# A helical minibinder for a Methanoregulaceae response regulator

The chemical problem at this site is how to cover a hydrophobic patch with charged edges. The target, a two-component response regulator from Methanoregulaceae, presents aliphatic and aromatic side chains bordered by aspartates at one end and by arginine and lysine at the other. Burying the greasy part is generally favorable, but stripping water from the neighboring charges has a cost. All structures and binding effects here are predicted by computation; none was measured experimentally.

Target sequence: MSSARILIVEDDDVIASLLEWRVKKLGYEVCGKAANGPDALDLVQNEEPSLVLLDIGLPGTLDGIETARRIRKISKASVVFVTGYSQGEIIDRAKTTYPDGFILKPFGDDDLRVGIELALH

Starting binder: MSEEERRERRREEREKRFEKIMMQLEFVMKALKEVLIEMMREEKKGSGEEEREDIRPLLKLLEKVMMKLVKLILQ

The two are predicted to dock like this:
């Protein structure tokens, strides 16, 4: 299995740990975890991930969307949002970053596997 | 702003907070179930007939999930 390097951006430690566990179970490498946008940008620069799993609900309401925009300017990494929001306004705004996918919380292993594989290929 | 407008704003804020807590609780309960299922799967592999993975990461994850559940209940 390819060793794609995944960055997790999630401010909740439990959710980030669960994501890391599932991503590693799928055979991918987790190259870092960030709890906020600025740390995520630093890790994108330093670790050069293949894919970023990014929570829309980062601190400062909707900061995840701006973080995605900034990632797009400095990297070719795929960006997949992980979100518990089903509200159209938030989803519509997220679409303006042209993400490589969305994964809704709560999610199962199949949702995560399919979302990552589609975004990487 | 009138007193009625202030009451309605506070009511709306409480409703949004409650909805967020309930959503977090649902996620944590599902995570607990998934972690427990994986721990049972590892135990079922037995003493060496299948390669048994290190369960220490699962135990640490379970601890985190339990602590978050407690925090949600107590808030």

The binder, which is the initial lead, lays two helices across target Ile15, Leu18, Trp21, Pro106 and Phe107. Each round applies its swaps to the current lead. Residues belong to the binder unless marked as the target's.

1. Swapping Phe27 to Leu reduces predicted binding. From helix 1, the phenyl ring rests against target Ile15, Leu18, Lys105, Pro106 and Phe107, while the leucine variant has no reliable pose. The smaller side chain probably covers too little of the patch in this design.

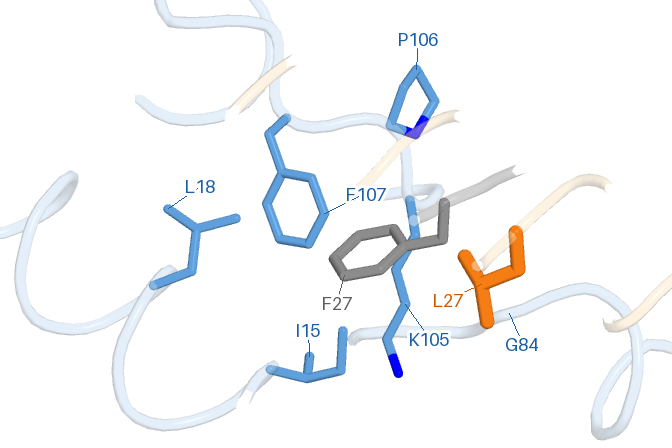
Phe27 to Leu, with the old side chain gray, the new one orange, and target residues including Ile15, Leu18 and Phe107 blue. In every panel, a dashed line is a polar contact in that particular model; the description keeps to bonds found in a majority of the models.

2. Met23 to Arg with Leu61 to Phe scores below the starting design. Met23 on helix 1 touches target Gly84, and Leu61 on helix 2 meets target Ser17, Leu18 and Trp21. The variant cannot be placed with confidence, and either the added charge or the bulkier ring could be responsible.

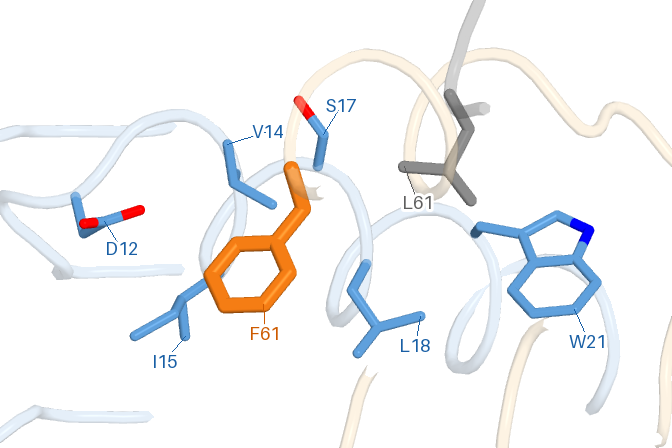
Leu61 to Phe, overlaid on the earlier pose beside target Ser17, Leu18 and Trp21.

3. With Glu34 to Gln and Leu61 to Val, the predicted effect is negative. No dependable pose emerges. Glutamine lacks the charge for the salt bridge from Glu34 on helix 1 to target Arg22, and valine has less reach toward target Leu18, so both may contribute.

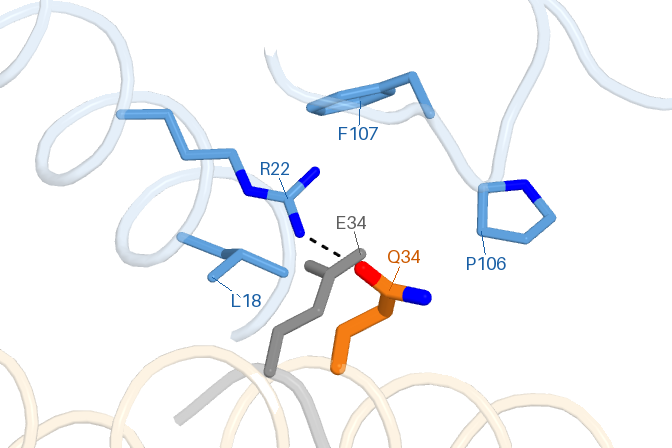
Glu34 to Gln near target Leu18, Arg22 and Phe107.

4. Glu34 to Met plus Lys68 to Ile underperforms in silico. Both replace a salt-bridging residue with a hydrophobic one: Glu34 pairs with target Arg22, and Lys68 on helix 2 with target Asp12. The variant's placement is uncertain, perhaps because those charges help orient the helices.

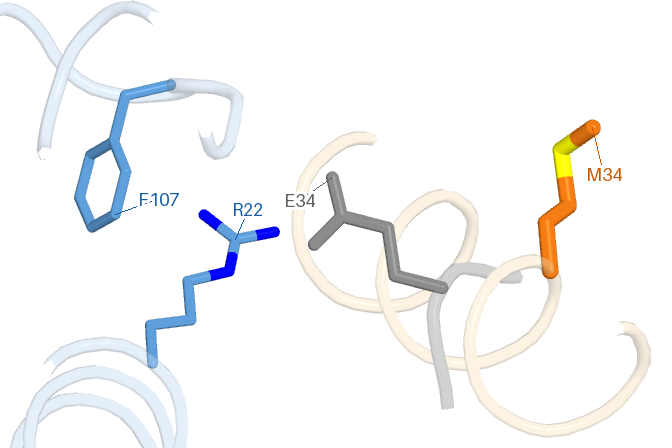
Glu34 to Met, overlaid on the earlier pose with target Arg22 and Phe107.

5. Pro57 to Phe improves predicted binding greatly and becomes the current lead. The proline on helix 2 makes no lasting contact, whereas phenylalanine lies against target Ser17 and Trp21. The gain plausibly reflects aromatic packing, removal of a helix-disrupting proline, or both. The pose also shifts: Gln24 gains a hydrogen bond to target Asp12, Arg41 is no longer near the like-charged target Lys25, and Glu38 leaves target Trp21.

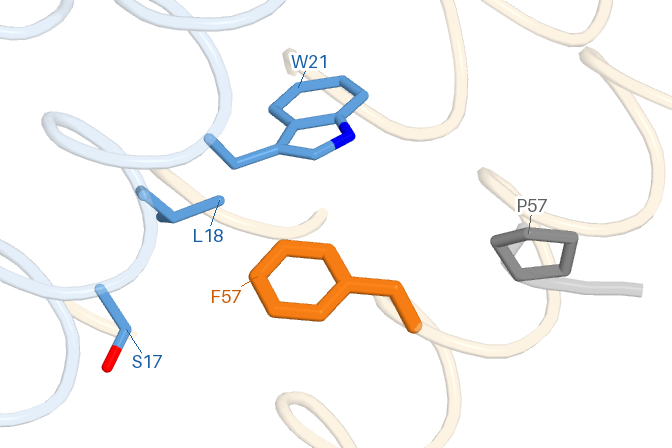
Pro57 to Phe beside target Ser17, Leu18 and Trp21, with the old binder overlaid on the new pose.

6. Phe27 to Leu with Met67 to Arg scores above the current lead, and both swaps carry forward. Leu27 retains target Ile15, Pro106 and Phe107, while Met23 now reaches target Lys105 and Pro106, and Gln24 reaches target Ile15. Position 67 on helix 2 has no steady contact either way. The same leucine was unfavorable in round 1, so the shifted pose may suit it better, although a contribution from Arg67 cannot be excluded.

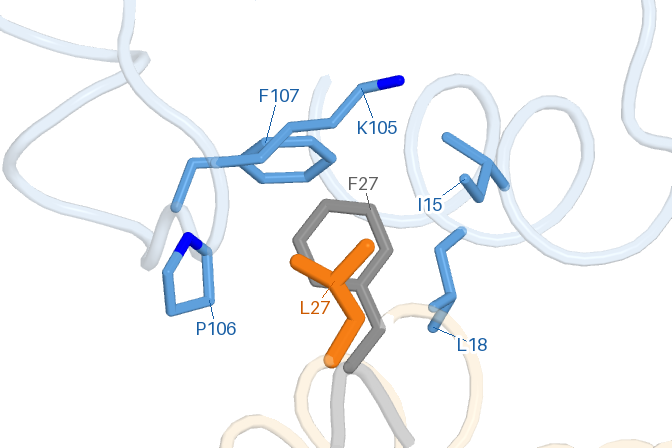
Phe27 to Leu among target Ile15, Leu18, Lys105, Pro106 and Phe107.

7. Lys20 to Arg leaves predicted binding essentially unchanged, and the lysine stays. Neither side chain engages the target consistently from this helix 1 position, and the charge is conserved.

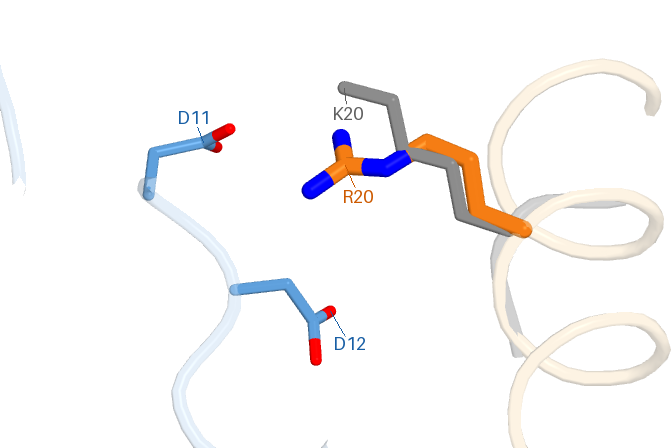
Lys20 to Arg near target Asp11 and Asp12.

8. With Leu27 to Met and Ala31 to Glu, the modelled interface deteriorates. Met27 adds target Leu18 to its contacts. Ala31 on helix 1 sits against target Trp21; glutamate keeps that contact and forms a salt bridge with target Arg22, but also approaches target Asp109. That repulsion, or the departure of Met23 and Glu26 from target Pro106, may outweigh the gains.

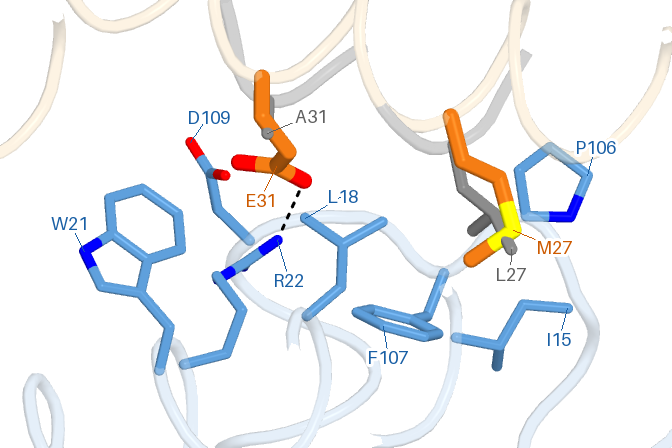
Leu27 to Met and Ala31 to Glu, with target residues including Leu18, Trp21, Arg22 and Asp109.

9. Ala31 to Leu scores far below the current lead. Leucine extends beyond target Trp21 to target Leu18 and Arg22, but Leu27 loses target Ile15 and Lys30 loses target Phe107 and Gly108. The extra bulk seems to displace its neighbors, so a residue can gain contacts at the interface's expense.

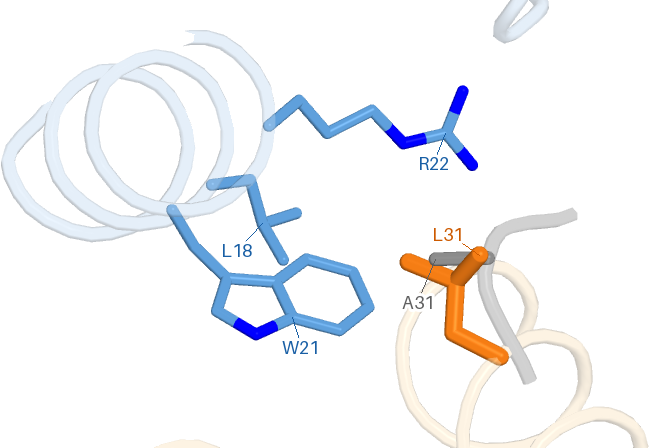
Ala31 to Leu beside target Leu18, Trp21 and Arg22.

10. Combining Gln24 to Tyr with Glu34 to Asp reduces predicted binding. On helix 1, Tyr24 preserves the hydrogen bond to target Asp12 but gives up target Ile15, as does Leu27. Asp34 still pairs with target Arg22 and gains a hydrogen bond to the backbone of target Asp109, while pressing against that like-charged residue. Either the lost packing or the crowded acids could explain the result.

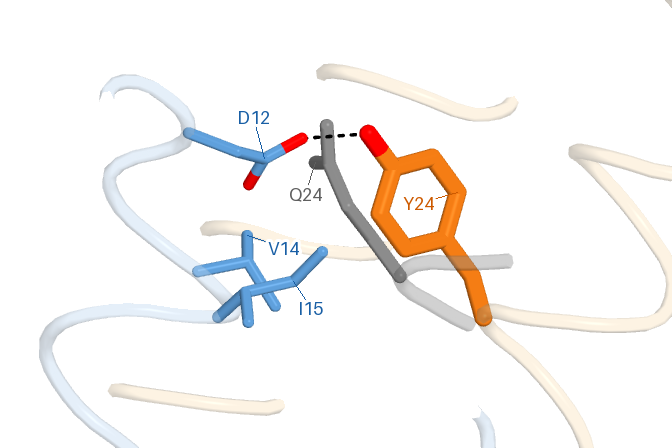
Gln24 to Tyr with target Asp12, Val14 and Ile15.

11. Arg7 to Gly scores level with the current lead and is not kept. This position lies early in helix 1, away from the target, which probably explains the tolerance.

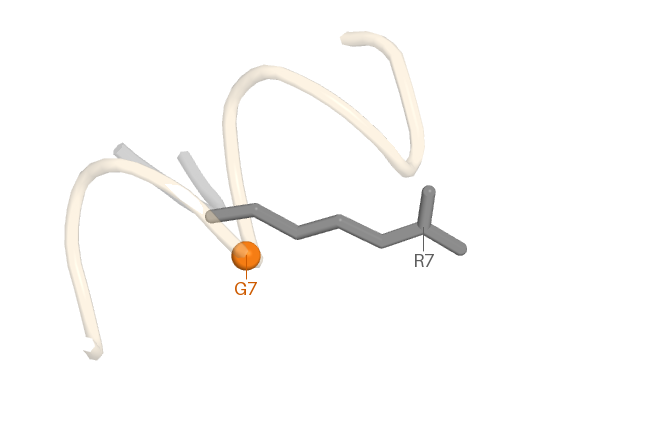
Arg7 to Gly, with no target residue near enough to show.

12. For Lys30 to Tyr with Asp54 to Met, the predicted effect is strongly negative. Tyr30 on helix 1 touches target Phe107 and Gly108, just as lysine does. Met54 on helix 2 rests on target Trp21 and Lys25, but loses aspartate's hydrogen bond to the former and salt bridge to the latter. Lys68 also parts from target Asp12. The polar losses are the likelier cause, though neither swap is tested alone.

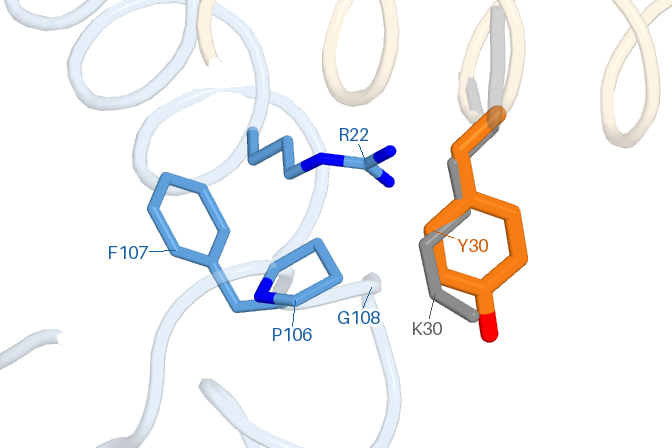
Lys30 to Tyr near target Arg22, Pro106, Phe107 and Gly108.

13. Leu27 to Val plus Ala31 to Gly underperforms badly in silico. Val27 still reaches target Ile15, Pro106 and Phe107, but Gly31 loses target Trp21 and only grazes target Leu18. Both new residues are smaller and less suited to a helix, so looser packing and a less stable helix 1 are plausible.

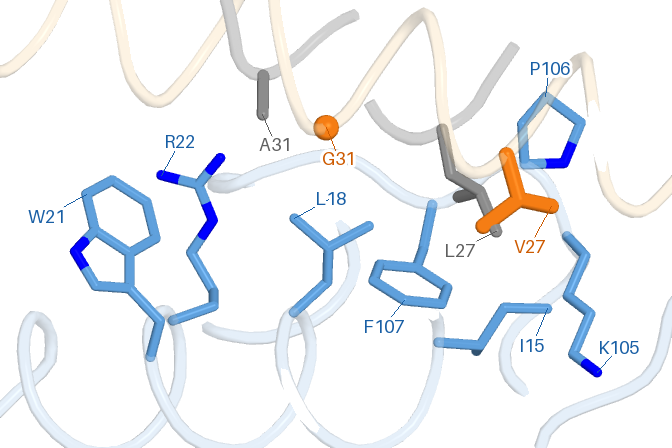
Leu27 to Val and Ala31 to Gly, with target residues including Ile15, Leu18, Trp21 and Phe107.

14. Gln24 to Gly and Glu26 to Asp together reduce predicted binding sharply. In the current lead, Gln24 lies across target Asp12, Val14 and Ile15, and Glu26 on the same helix touches target Pro106. The variant has no trustworthy pose; removing one side chain and shortening the other may cost both contact and helicity.

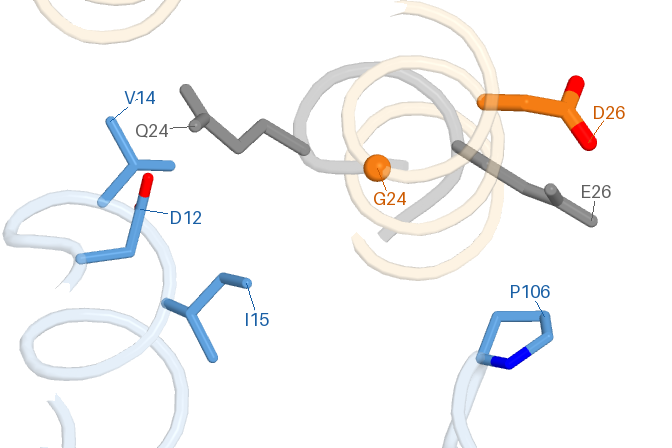
Gln24 to Gly and Glu26 to Asp, overlaid on the earlier pose with target Asp12, Val14, Ile15 and Pro106.

15. With Gln24 to Arg and Glu26 to Pro, the modelled interface deteriorates severely. Arg24 forms a salt bridge with target Asp12 but no longer reaches target Ile15. Pro26 still touches target Pro106, while Met23 comes away from target Lys105 and Pro106. Proline may distort the helix, so arginine cannot be judged separately.

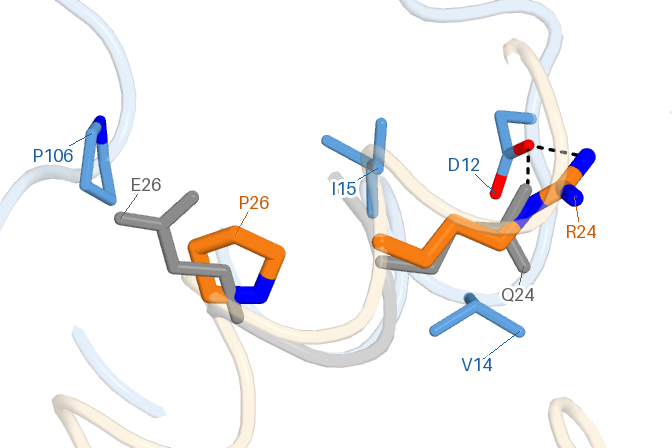
Gln24 to Arg and Glu26 to Pro near target Asp12, Val14, Ile15 and Pro106.

16. Lys68 to Trp has a large negative predicted effect. Lysine forms salt bridges with target Asp12 and Asp13, and the tryptophan variant finds no convincing placement. As in round 4, a hydrophobic residue appears to be a poor partner for this acidic edge, and here the swap is isolated.

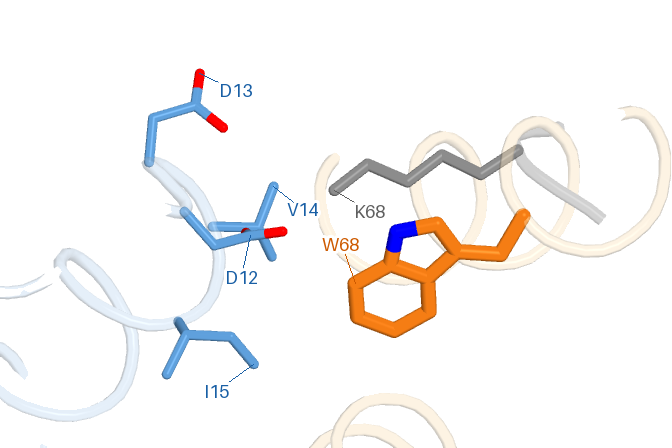
Lys68 to Trp beside target Asp12, Asp13, Val14 and Ile15.

17. After Lys64 to Arg, predicted binding is about the same, so the current lead stands. From helix 2, either residue pairs with target Asp13 and leans on target Val14, suggesting that a long cationic side chain of either kind serves.

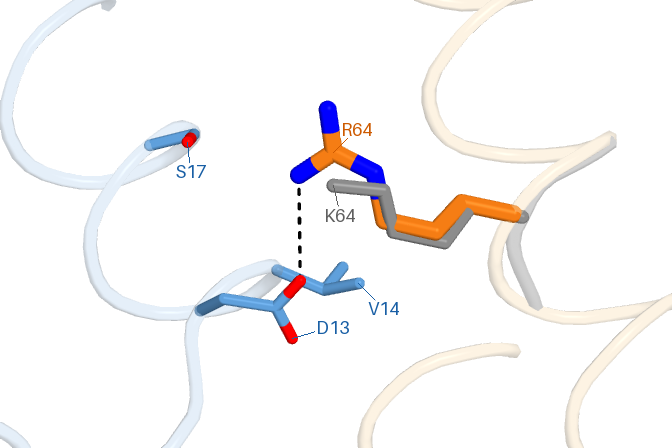
Lys64 to Arg with target Asp13, Val14 and Ser17.

18. Gln24 to Glu with Lys30 to Ile outperforms the current lead in silico, and both swaps are kept. Glu24 preserves the packing against target Asp12, Val14 and Ile15, while Ile30 trades target Phe107 and Gly108 for target Pro106. Lys20 gains a salt bridge to target Asp11, and Glu34 a hydrogen bond to the backbone of target Asp109. These gains may offset placing Glu24 near the like-charged target Asp12 and Asp13 and losing the Lys68 bridge to target Asp12. The contacts do not settle which swap helps.

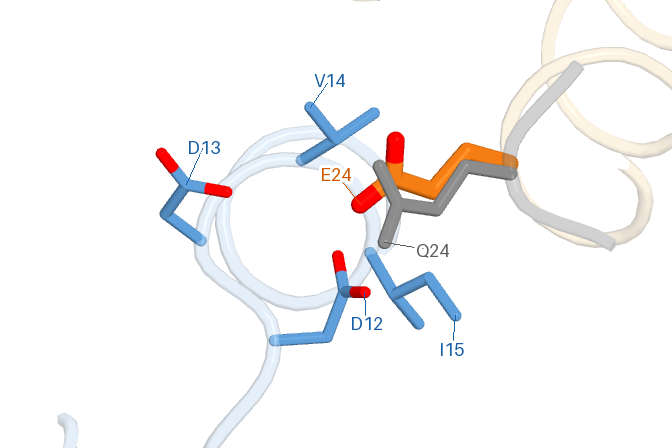
Gln24 to Glu among target Asp12, Asp13, Val14 and Ile15.

19. Arg7 to Gly with Val70 to Ala has a neutral predicted effect, and neither is adopted. Position 7 on helix 1 and position 70 on helix 2 make no persistent target contact before or after.

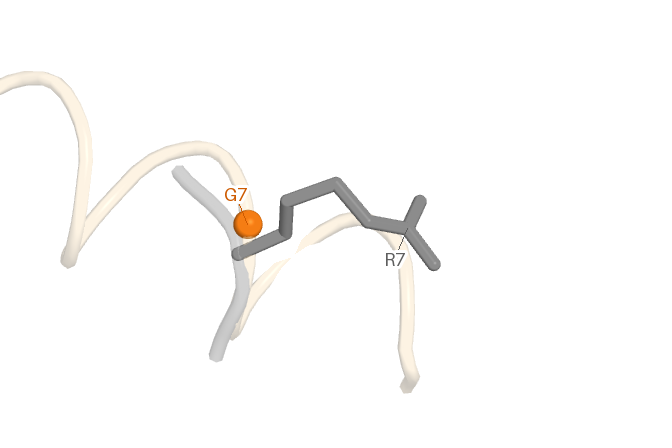
Arg7 to Gly, with no target residue within drawing range.

The best design comes from round 18 and scores far above the start, with a confidently predicted interface. It carries Gln24 to Glu, Phe27 to Leu, Lys30 to Ile, Pro57 to Phe and Met67 to Arg.

Final binder: MSEEERRERRREEREKRFEKIMMELELVMIALKEVLIEMMREEKKGSGEEEREDIRFLLKLLEKVMRKLVKLILQ

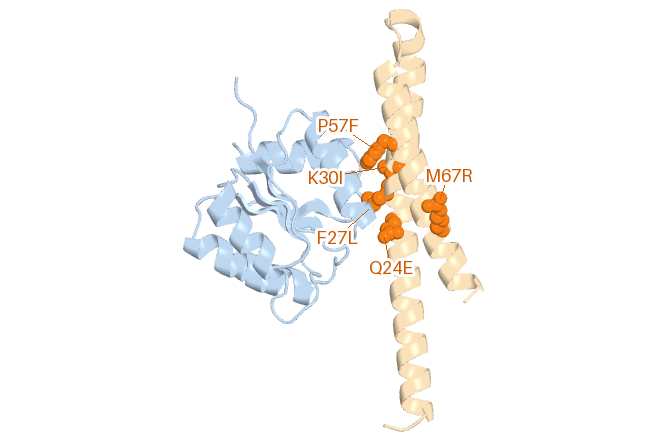
The final complex, with the target pale blue, the binder pale orange, and side chains that differ from the start as orange spheres.

The predictions favor a closely fitted hydrophobic center. Phe57 against target Ser17 and Trp21 is the clearest single gain, with Val35 and Leu58 also covering that tryptophan and Leu61 covering target Leu18. Position 31 does best as alanine: leucine is strongly disfavored, and variants containing glutamate or glycine also fall behind. Position 27 suits a sizable hydrophobic residue, phenylalanine in the starting pose and leucine in the final one, where it joins Met23 and Ile30 around target Pro106.

At the edges, the predictions mostly favor complementary charges: Lys68 and either lysine or arginine at 64 facing the target's aspartates, Glu34 facing target Arg22, and Asp54 facing target Lys25, though the evidence for those acids comes from paired swaps. Position 24 is the exception, where the favored designs carry glutamine or glutamate and reaching target Ile15 may matter more than charge. Avoid hydrophobic replacements for the salt-bridging residues, extra bulk at 31, and glycine or proline in the helical stretches that meet the target.